# Side-chain swaps in a nanobody against a Caudoviricetes minor tail protein

The starting design is a 126-residue nanobody (VHH) modelled against a minor tail protein from Caudoviricetes, possibly a single domain of it. All structures and outcomes here are computed, with no laboratory measurement behind them.

Target: MDERDYRWQKTDAADEGWRQLESIPAPALVVDAMGVEFFKASTDPAEEQYFDVTNMDDPRHMSPVWQTKAPYDYLAEPSDA

Starting design: QVQLVESGGGPVEAGGSLRLSCAASGRTDSIAAMAWFRQAPGKEREFLSVLRPLSGSTSIADSVKGRFTMSRDPAKITVYLQMNGLKPEDTAVYYCAAIGVKGYLGLRDPNGYDDWGQGTQVTVSS

Modelled complex:
């Protein structure tokens, strides 16, 4: 592994914001363009997918389409781990 | 796997200061957060501080706010705990820990952390 591979990944800024959110795998830690930190727990839209983790003692469900701004940086499980 | 190596503990007089270090190696690309905990004899592990590398923010337990500060070396996978105004009740084994994204919603829960250092003893004399 190259030492430069420690960096977080970024969504494709050419996509609409909602498509960028869909593209993020789960579970993932996510930060929006304004520095808002949240957690994507599931890729299933019928589940509670996103949590505001600003207060670590009280993660709260959120709607990032309305509450955040693309693009996003994220950290997810390595796919071949 | 992630290996964590702690240093900087030892005896110190009340009112004194110490700086703990924790160097991470191995699969460091899997680290979502790094944290400091402590455990005094006969007590449960107590959360002290966590660093969130993506946003660069830190969070610190109310019991040590204003006295303890967590930081990182941006060039290395190393975190620090600066401890000022030390009191005898701060006497404990201090642990560094690392957690992946899978357990991220439990950052204050020691049972959620995947990797731990060996602990370093801090002893504060009155």
């Amino acid at each position: 592994m190259d030492e430069r591979d420690y960096r977080w990944q970024k969504t494709d800024a050419a996509d609409e914001g909602w498509r960028q959110l869909e593209s993020i795998p789960a579970p993932a830690l996510v930060v929006d363009a304004m520095g808002v930190e949240f957690f994507k727990a599931s890729t299933d839209p019928a589940e509670e997918q996103y949590f505001d983790v600003t207060n670590m003692d009280d993660p709260r469900h959120m709607s990032p389409v309305w509450q955040t701004k693309a693009p996003y940086d994220y950290l997810a499980e390595p796919s071949d781990a | 796997q992630v290996q964590l190596v702690e240093s900087g503990g030892g005896p110190v007089e009340a009112g004194g200061s110490l700086r703990l270090s924790c160097a991470a190696s191995g699969r460091t690309d899997s680290i979502a957060a790094m944290a400091w905990f402590r455990q005094a004899p006969g007590k449960e592990r107590e959360f002290l501080s966590v660093l969130r590398p993506l946003s660069g923010s830190t969070s610190i337990a109310d019991s040590v706010k204003g006295r303890f500060t967590m930081s990182r070396d941006p060039a290395k996978i190393t975190v620090y705990l600066q401890m000022n105004g030390l009191k005898p009740e701060d006497t404990a084994v201090y642990y560094c820990a690392a957690i992946g994204v899978k357990g991220y919603l439990g950052l204050r829960d020691p049972n959620g952390y995947d990797d731990w250092g060996q602990g370093t003893q801090v002893t504060v004399s009155s």

Numbering runs sequentially along each chain, and residues belong to the binder unless marked as the target's. In CDR2, Arg52 forms a salt bridge with target Glu37, hydrogen-bonds to the target Val53 backbone and rests against target Met56. Leu54 lies on target Trp8 and Val31.

In CDR3, Val101 meets target Pro27, Leu75, Ala76 and Glu77. Tyr104 covers target Leu29, Phe39 and Val53, while Leu105 sits against target Phe39, Phe51 and Pro59. Arg108 pairs with target Asp57. Each variant is built on and compared with the incumbent, the best design so far.

## Pro53Gly and Leu105Asn

The Pro53Gly/Leu105Asn variant has diminished predicted binding and no reliable pose. Asparagine puts a polar amide where leucine meets target Phe39, Phe51 and Pro59. Pro53 makes no steady contact, but glycine may loosen CDR2, so either swap could be responsible.

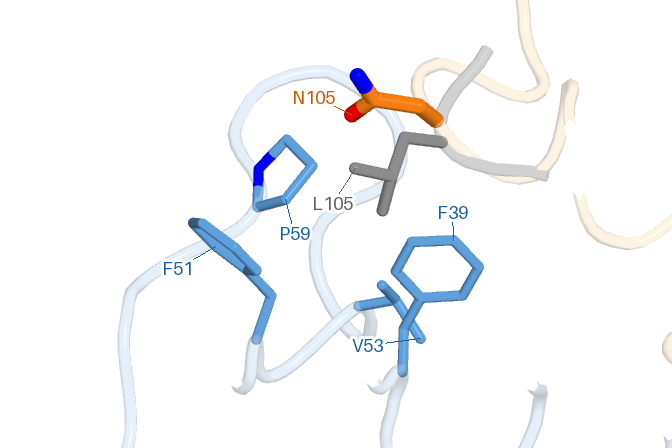
Leu105Asn beside target Phe39, Phe51, Val53 and Pro59, with the old side chain gray, the new one orange and target residues blue, as in all close-ups. These views use one predicted model apiece and draw its polar contacts as dashes; only those that persist from model to model count as bonds in the text.

## Tyr104Arg and Leu105Ile

Predicted binding after Tyr104Arg and Leu105Ile is worse than the incumbent's, and the placement is uncertain. Arginine brings charge to the nonpolar surface of target Leu29, Phe39 and Val53, probably a poor match. Isoleucine remains hydrophobic but branches closer to the backbone than leucine.

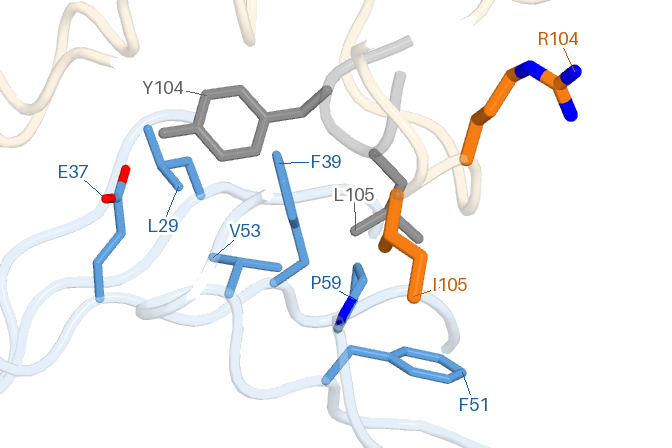
Tyr104Arg and Leu105Ile with target Leu29, Phe39, Phe51 and Pro59.

## Ser59Thr and Leu105Ile

For Ser59Thr with Leu105Ile, the computed verdict is a loss, again without a trustworthy pose. Ser59 only grazes target Met56, so suspicion falls on isoleucine fitting poorly against target Phe39, Phe51 and Pro59, although that swap is not isolated.

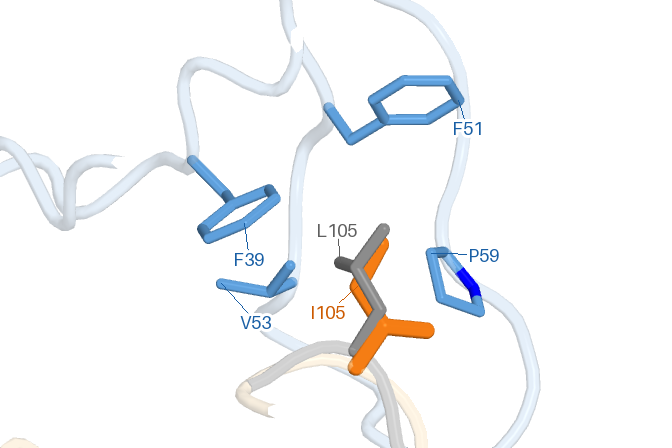
Leu105Ile with target Phe39, Phe51, Val53 and Pro59.

## Arg52Asp, Leu54Tyr, Ser57Lys and Leu105Ile

Under Arg52Asp, Leu54Tyr, Ser57Lys and Leu105Ile, modelled binding is worse and no dependable pose emerges. Aspartate replaces the salt-bridge partner of target Glu37 with a like charge, a plausible penalty. The other swaps confound that reading: two alter hydrophobic contacts, while Ser57 has no steady partner.

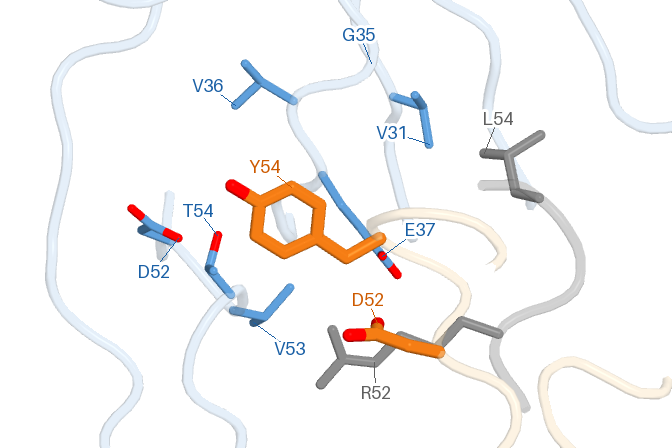
Arg52Asp and Leu54Tyr, laid onto the earlier design's pose, near target Val31, Glu37 and Val53.

## Ala32Phe, Pro53Val, Lys102Ser and Leu105Phe

The variant with Ala32Phe, Pro53Val, Lys102Ser and Leu105Phe shows reduced predicted binding. Ala32 and Lys102 are peripheral in the incumbent, and Phe105 keeps a hydrophobic group for the patch around target Phe39. Losing proline could alter CDR2, but with the pose unresolved, contacts offer no explanation.

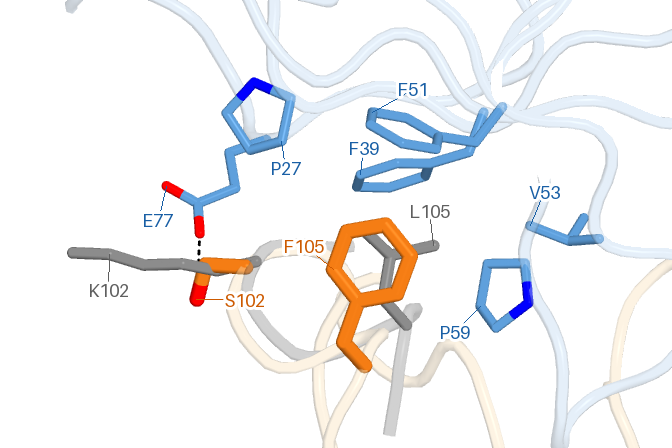
Leu105Phe and Lys102Ser with target Phe39, Phe51, Pro59 and Glu77.

## Arg27Gln and Leu54Val

After Arg27Gln and Leu54Val, expected binding is on par with the incumbent's. Position 27 gives up a faint contact with target Pro78, and the shorter Val54 keeps target Trp8 but loses target Val31. Ser59 settles against target Met56, perhaps compensating. Neither swap is kept.

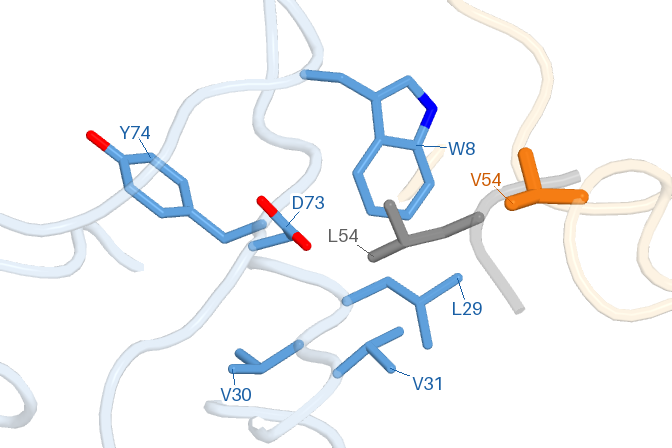
Leu54Val near target Trp8, Leu29 and Val31.

## Ala32Phe, Lys102Ser, Leu105Phe and Gly112Ser

Ala32Phe, Lys102Ser, Leu105Phe and Gly112Ser together are predicted to be neutral. Phe32 reaches target Leu29, Ser102 hydrogen-bonds to target Glu77, and Phe105 adds target Ala41 to leucine's contacts. The pose shifts, however, separating Leu54 from target Val31 and Tyr104 from target Leu29.

The preceding Phe105 variant differs only in having Val53 and Gly112. Since residue 112 makes no steady contact, this hints that Pro53 supports the CDR2 conformation. The starting design remains the incumbent.

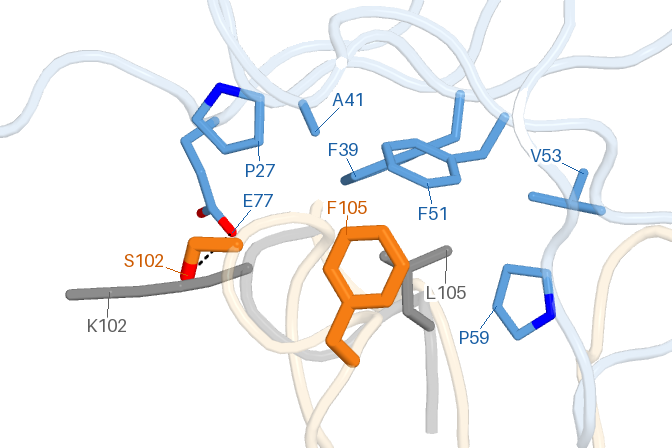
Leu105Phe and Lys102Ser with target Phe39, Ala41, Phe51 and Glu77.

## Tyr104Phe and Pro110Glu

Under Tyr104Phe and Pro110Glu, computed binding is essentially unaffected. Phenylalanine retains target Leu29, Phe39 and Val53, suggesting that the tyrosine hydroxyl is dispensable. Residue 110 stays clear of the target, and the incumbent stands.

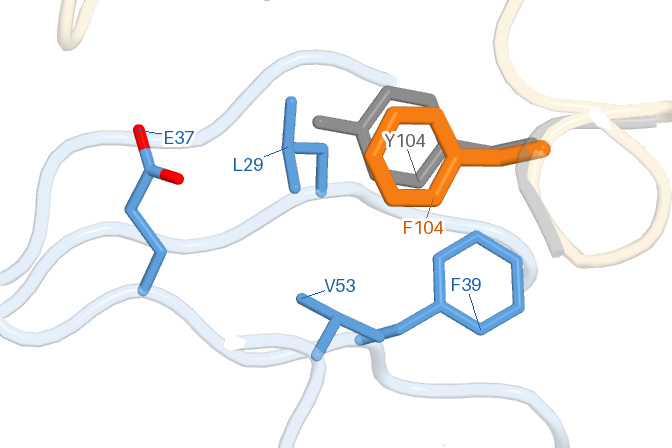
Tyr104Phe with target Leu29, Phe39 and Val53.

## Ser30Pro and Tyr104Ile

The Ser30Pro/Tyr104Ile variant has enhanced predicted binding and becomes the incumbent. Ser30 has no steady partner, whereas proline lies against target Arg7, Leu75 and Pro78 and may also stiffen CDR1. Ile104 keeps target Leu29 and Phe39 but gives up target Val53.

Elsewhere, Ser55 gains target Glu37 and Leu105 loses target Phe51. The new CDR1 contacts are a plausible source of the gain, but the swaps cannot be separated.

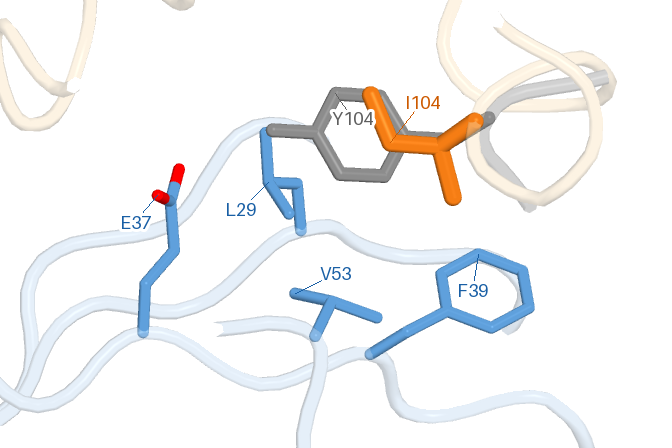
Tyr104Ile near target Leu29, Phe39 and Val53.

## Thr58His and Leu105Trp

Modelled binding after Thr58His and Leu105Trp matches that of the incumbent, which is retained. The indole adds target Phe51 and Val53 to the existing contacts with target Phe39 and Pro59, while residue 58 still just brushes target Met56. The patch appears to accept a large ring without rewarding it.

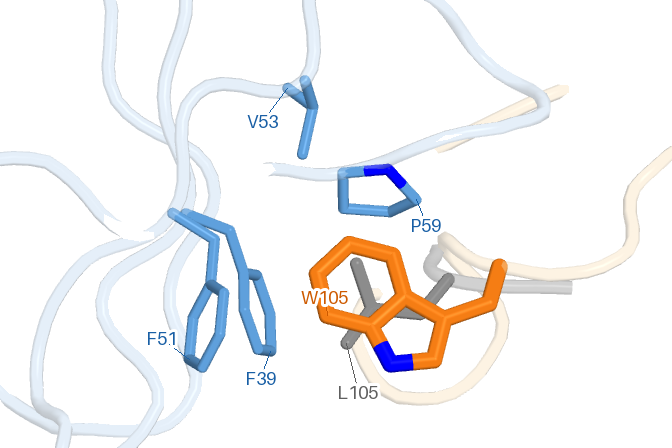
Leu105Trp with target Phe39, Phe51, Val53 and Pro59.

## Gly26Arg, Leu54Ile, Ser59Gly and Leu107Phe

Gly26Arg, Leu54Ile, Ser59Gly and Leu107Phe yield a predicted loss. In this incumbent, Leu54 nestles among target Trp8, Leu29 to Val31 and Asp73 to Leu75; isoleucine keeps only the tryptophan. Gly59 loses target Met56, and Ile104 loses target Leu29.

Phe107 adds target Asp57, and Arg26 finds no partner. Thinner packing may explain the result, although Val54 is tolerated earlier, when leucine has fewer contacts to lose.

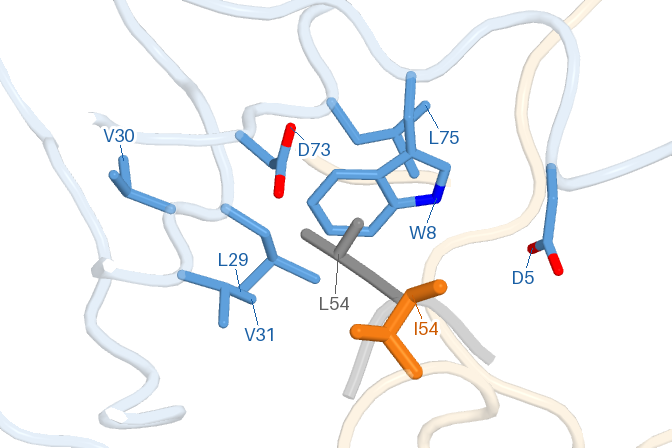
Leu54Ile near target Trp8, Leu29, Val31 and Asp73.

## Arg52Met and Ile104Phe

Under Arg52Met and Ile104Phe, predicted binding is far worse, with no credible pose. Methionine can supply neither the salt bridge to target Glu37 nor the side-chain hydrogen bond to the target Val53 backbone. Phe104 is tolerated in an earlier background, making the loss of arginine the likelier cause.

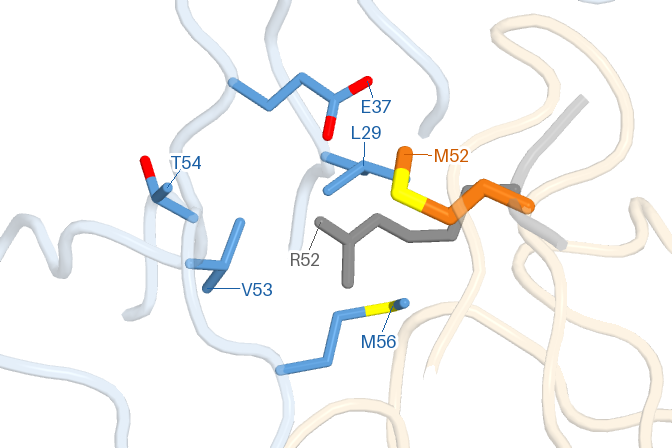
Arg52Met near target Glu37, Val53 and Met56.

## Leu54Phe and Arg108Lys

The Leu54Phe/Arg108Lys variant improves computed binding and is carried forward. Phe54 touches fewer residues than leucine but keeps target Trp8, Val31 and Asp73, where an aromatic ring may suit the neighbouring indole. Lys108 preserves the salt bridge to target Asp57.

Leu105 regains target Phe51, while Arg52 and Ser55 pack less against target Glu37. Neither swap can be credited alone.

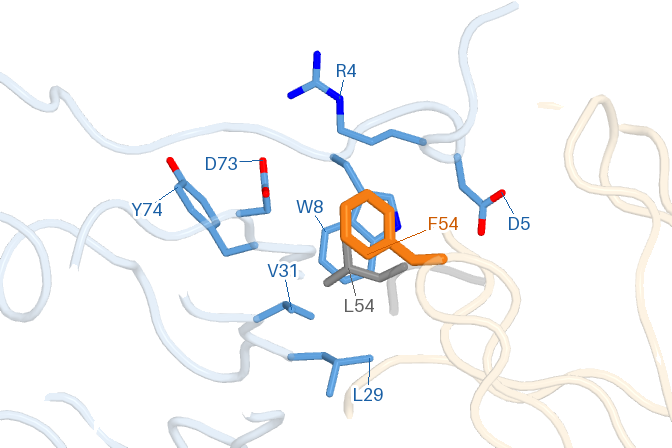
Leu54Phe with target Trp8, Val31 and Asp73.

## Arg27Tyr, Ile99Leu, Leu107Ile and Gly112Tyr

Predicted binding after Arg27Tyr, Ile99Leu, Leu107Ile and Gly112Tyr is better than the incumbent's, and all four are adopted. Position 27 trades a backbone hydrogen bond to target Arg7 for light contact with target Glu3 and Tyr6. Ile107 stays on target Met56, residues 99 and 112 have no steady partners, and Arg52 packs against target Glu37 again. These modest changes do not clearly explain the gain.

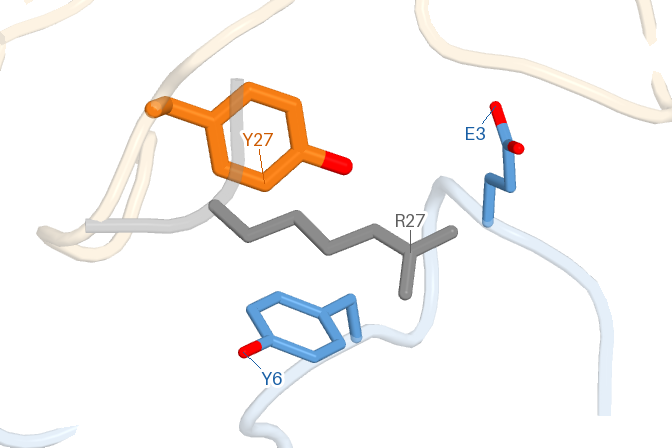
Arg27Tyr near target Glu3 and Tyr6.

## Ala32Pro, Arg52Ser, Phe54Leu and Ile107Leu

For Ala32Pro, Arg52Ser, Phe54Leu and Ile107Leu, the computed verdict is a large loss. Ser52 keeps only target Met56, forfeiting the salt bridge and backbone hydrogen bond, and Ser57 also lets go of target Glu37. Pro32 makes no steady contact.

Leu54 and Leu107 still meet target Trp8 and Met56, respectively, and both occur in earlier incumbents. The broken polar network is therefore the leading suspect.

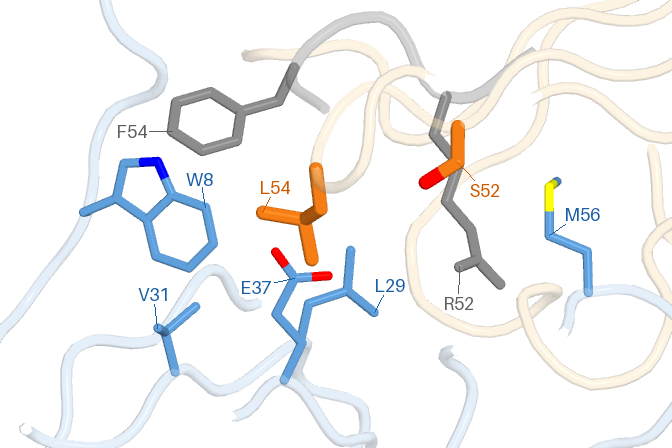
Phe54Leu and Arg52Ser near target Trp8, Leu29, Glu37 and Met56, with the old binder laid onto the new pose.

## Gly100Trp and Val101Leu

Under Gly100Trp and Val101Leu, expected binding is much worse. Like glycine, Trp100 only skims target Glu77. Leu101 gains target Leu29 but loses target Leu75 and Glu77, while Lys102 loses its packing on target Glu77 and Ile104 leaves target Leu29. The added bulk may displace this closely fitted stretch of CDR3.

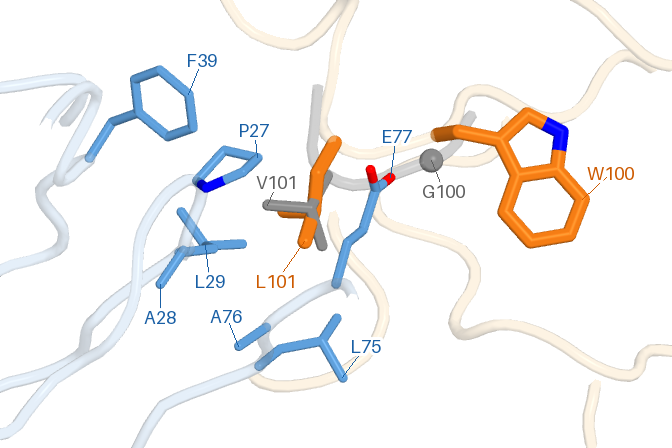
Gly100Trp and Val101Leu near target Pro27, Leu29, Leu75 and Glu77.

## The final design and what the target favors

The best design carries Arg27Tyr, Ser30Pro, Leu54Phe, Ile99Leu, Tyr104Ile, Leu107Ile, Arg108Lys and Gly112Tyr. It is predicted to bind far better than the start, with moderate confidence in its interface.

Final design: QVQLVESGGGPVEAGGSLRLSCAASGYTDPIAAMAWFRQAPGKEREFLSVLRPFSGSTSIADSVKGRFTMSRDPAKITVYLQMNGLKPEDTAVYYCAALGVKGILGIKDPNYYDDWGQGTQVTVSS

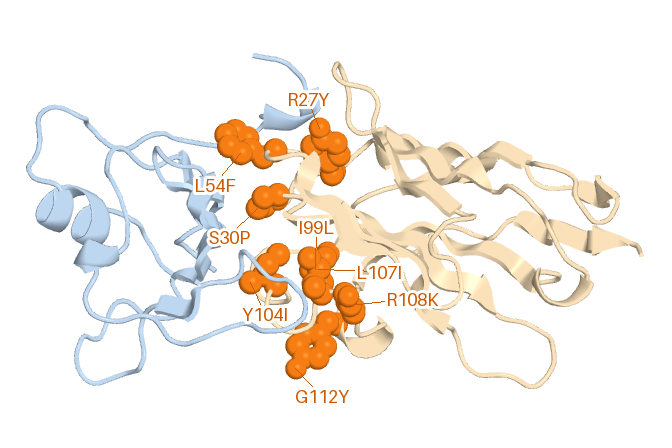
The final complex, with the target pale blue, the binder pale orange and side chains that differ from the start as orange spheres.

The predictions favor a largely hydrophobic interface held by a few polar anchors. Arg52 pairs with target Glu37, supported by hydrogen bonds from Ser55 and Ser57, and a positive residue at 108 meets target Asp57.

The favored nonpolar contacts are Pro30 on target Leu75 and Pro78, Phe54 beside target Trp8, a compact Val101 between target Pro27 and Leu75, and Ile107 on target Met56. The surface around target Phe39 accepts isoleucine or an aromatic ring at 104, and leucine at 105, where larger rings bring no predicted gain.

The predictions disfavor replacing Arg52 or Pro53, placing charge at 104, using asparagine or isoleucine at 105, and enlarging 100 and 101 together. Because every variant combines swaps, these preferences remain inferences.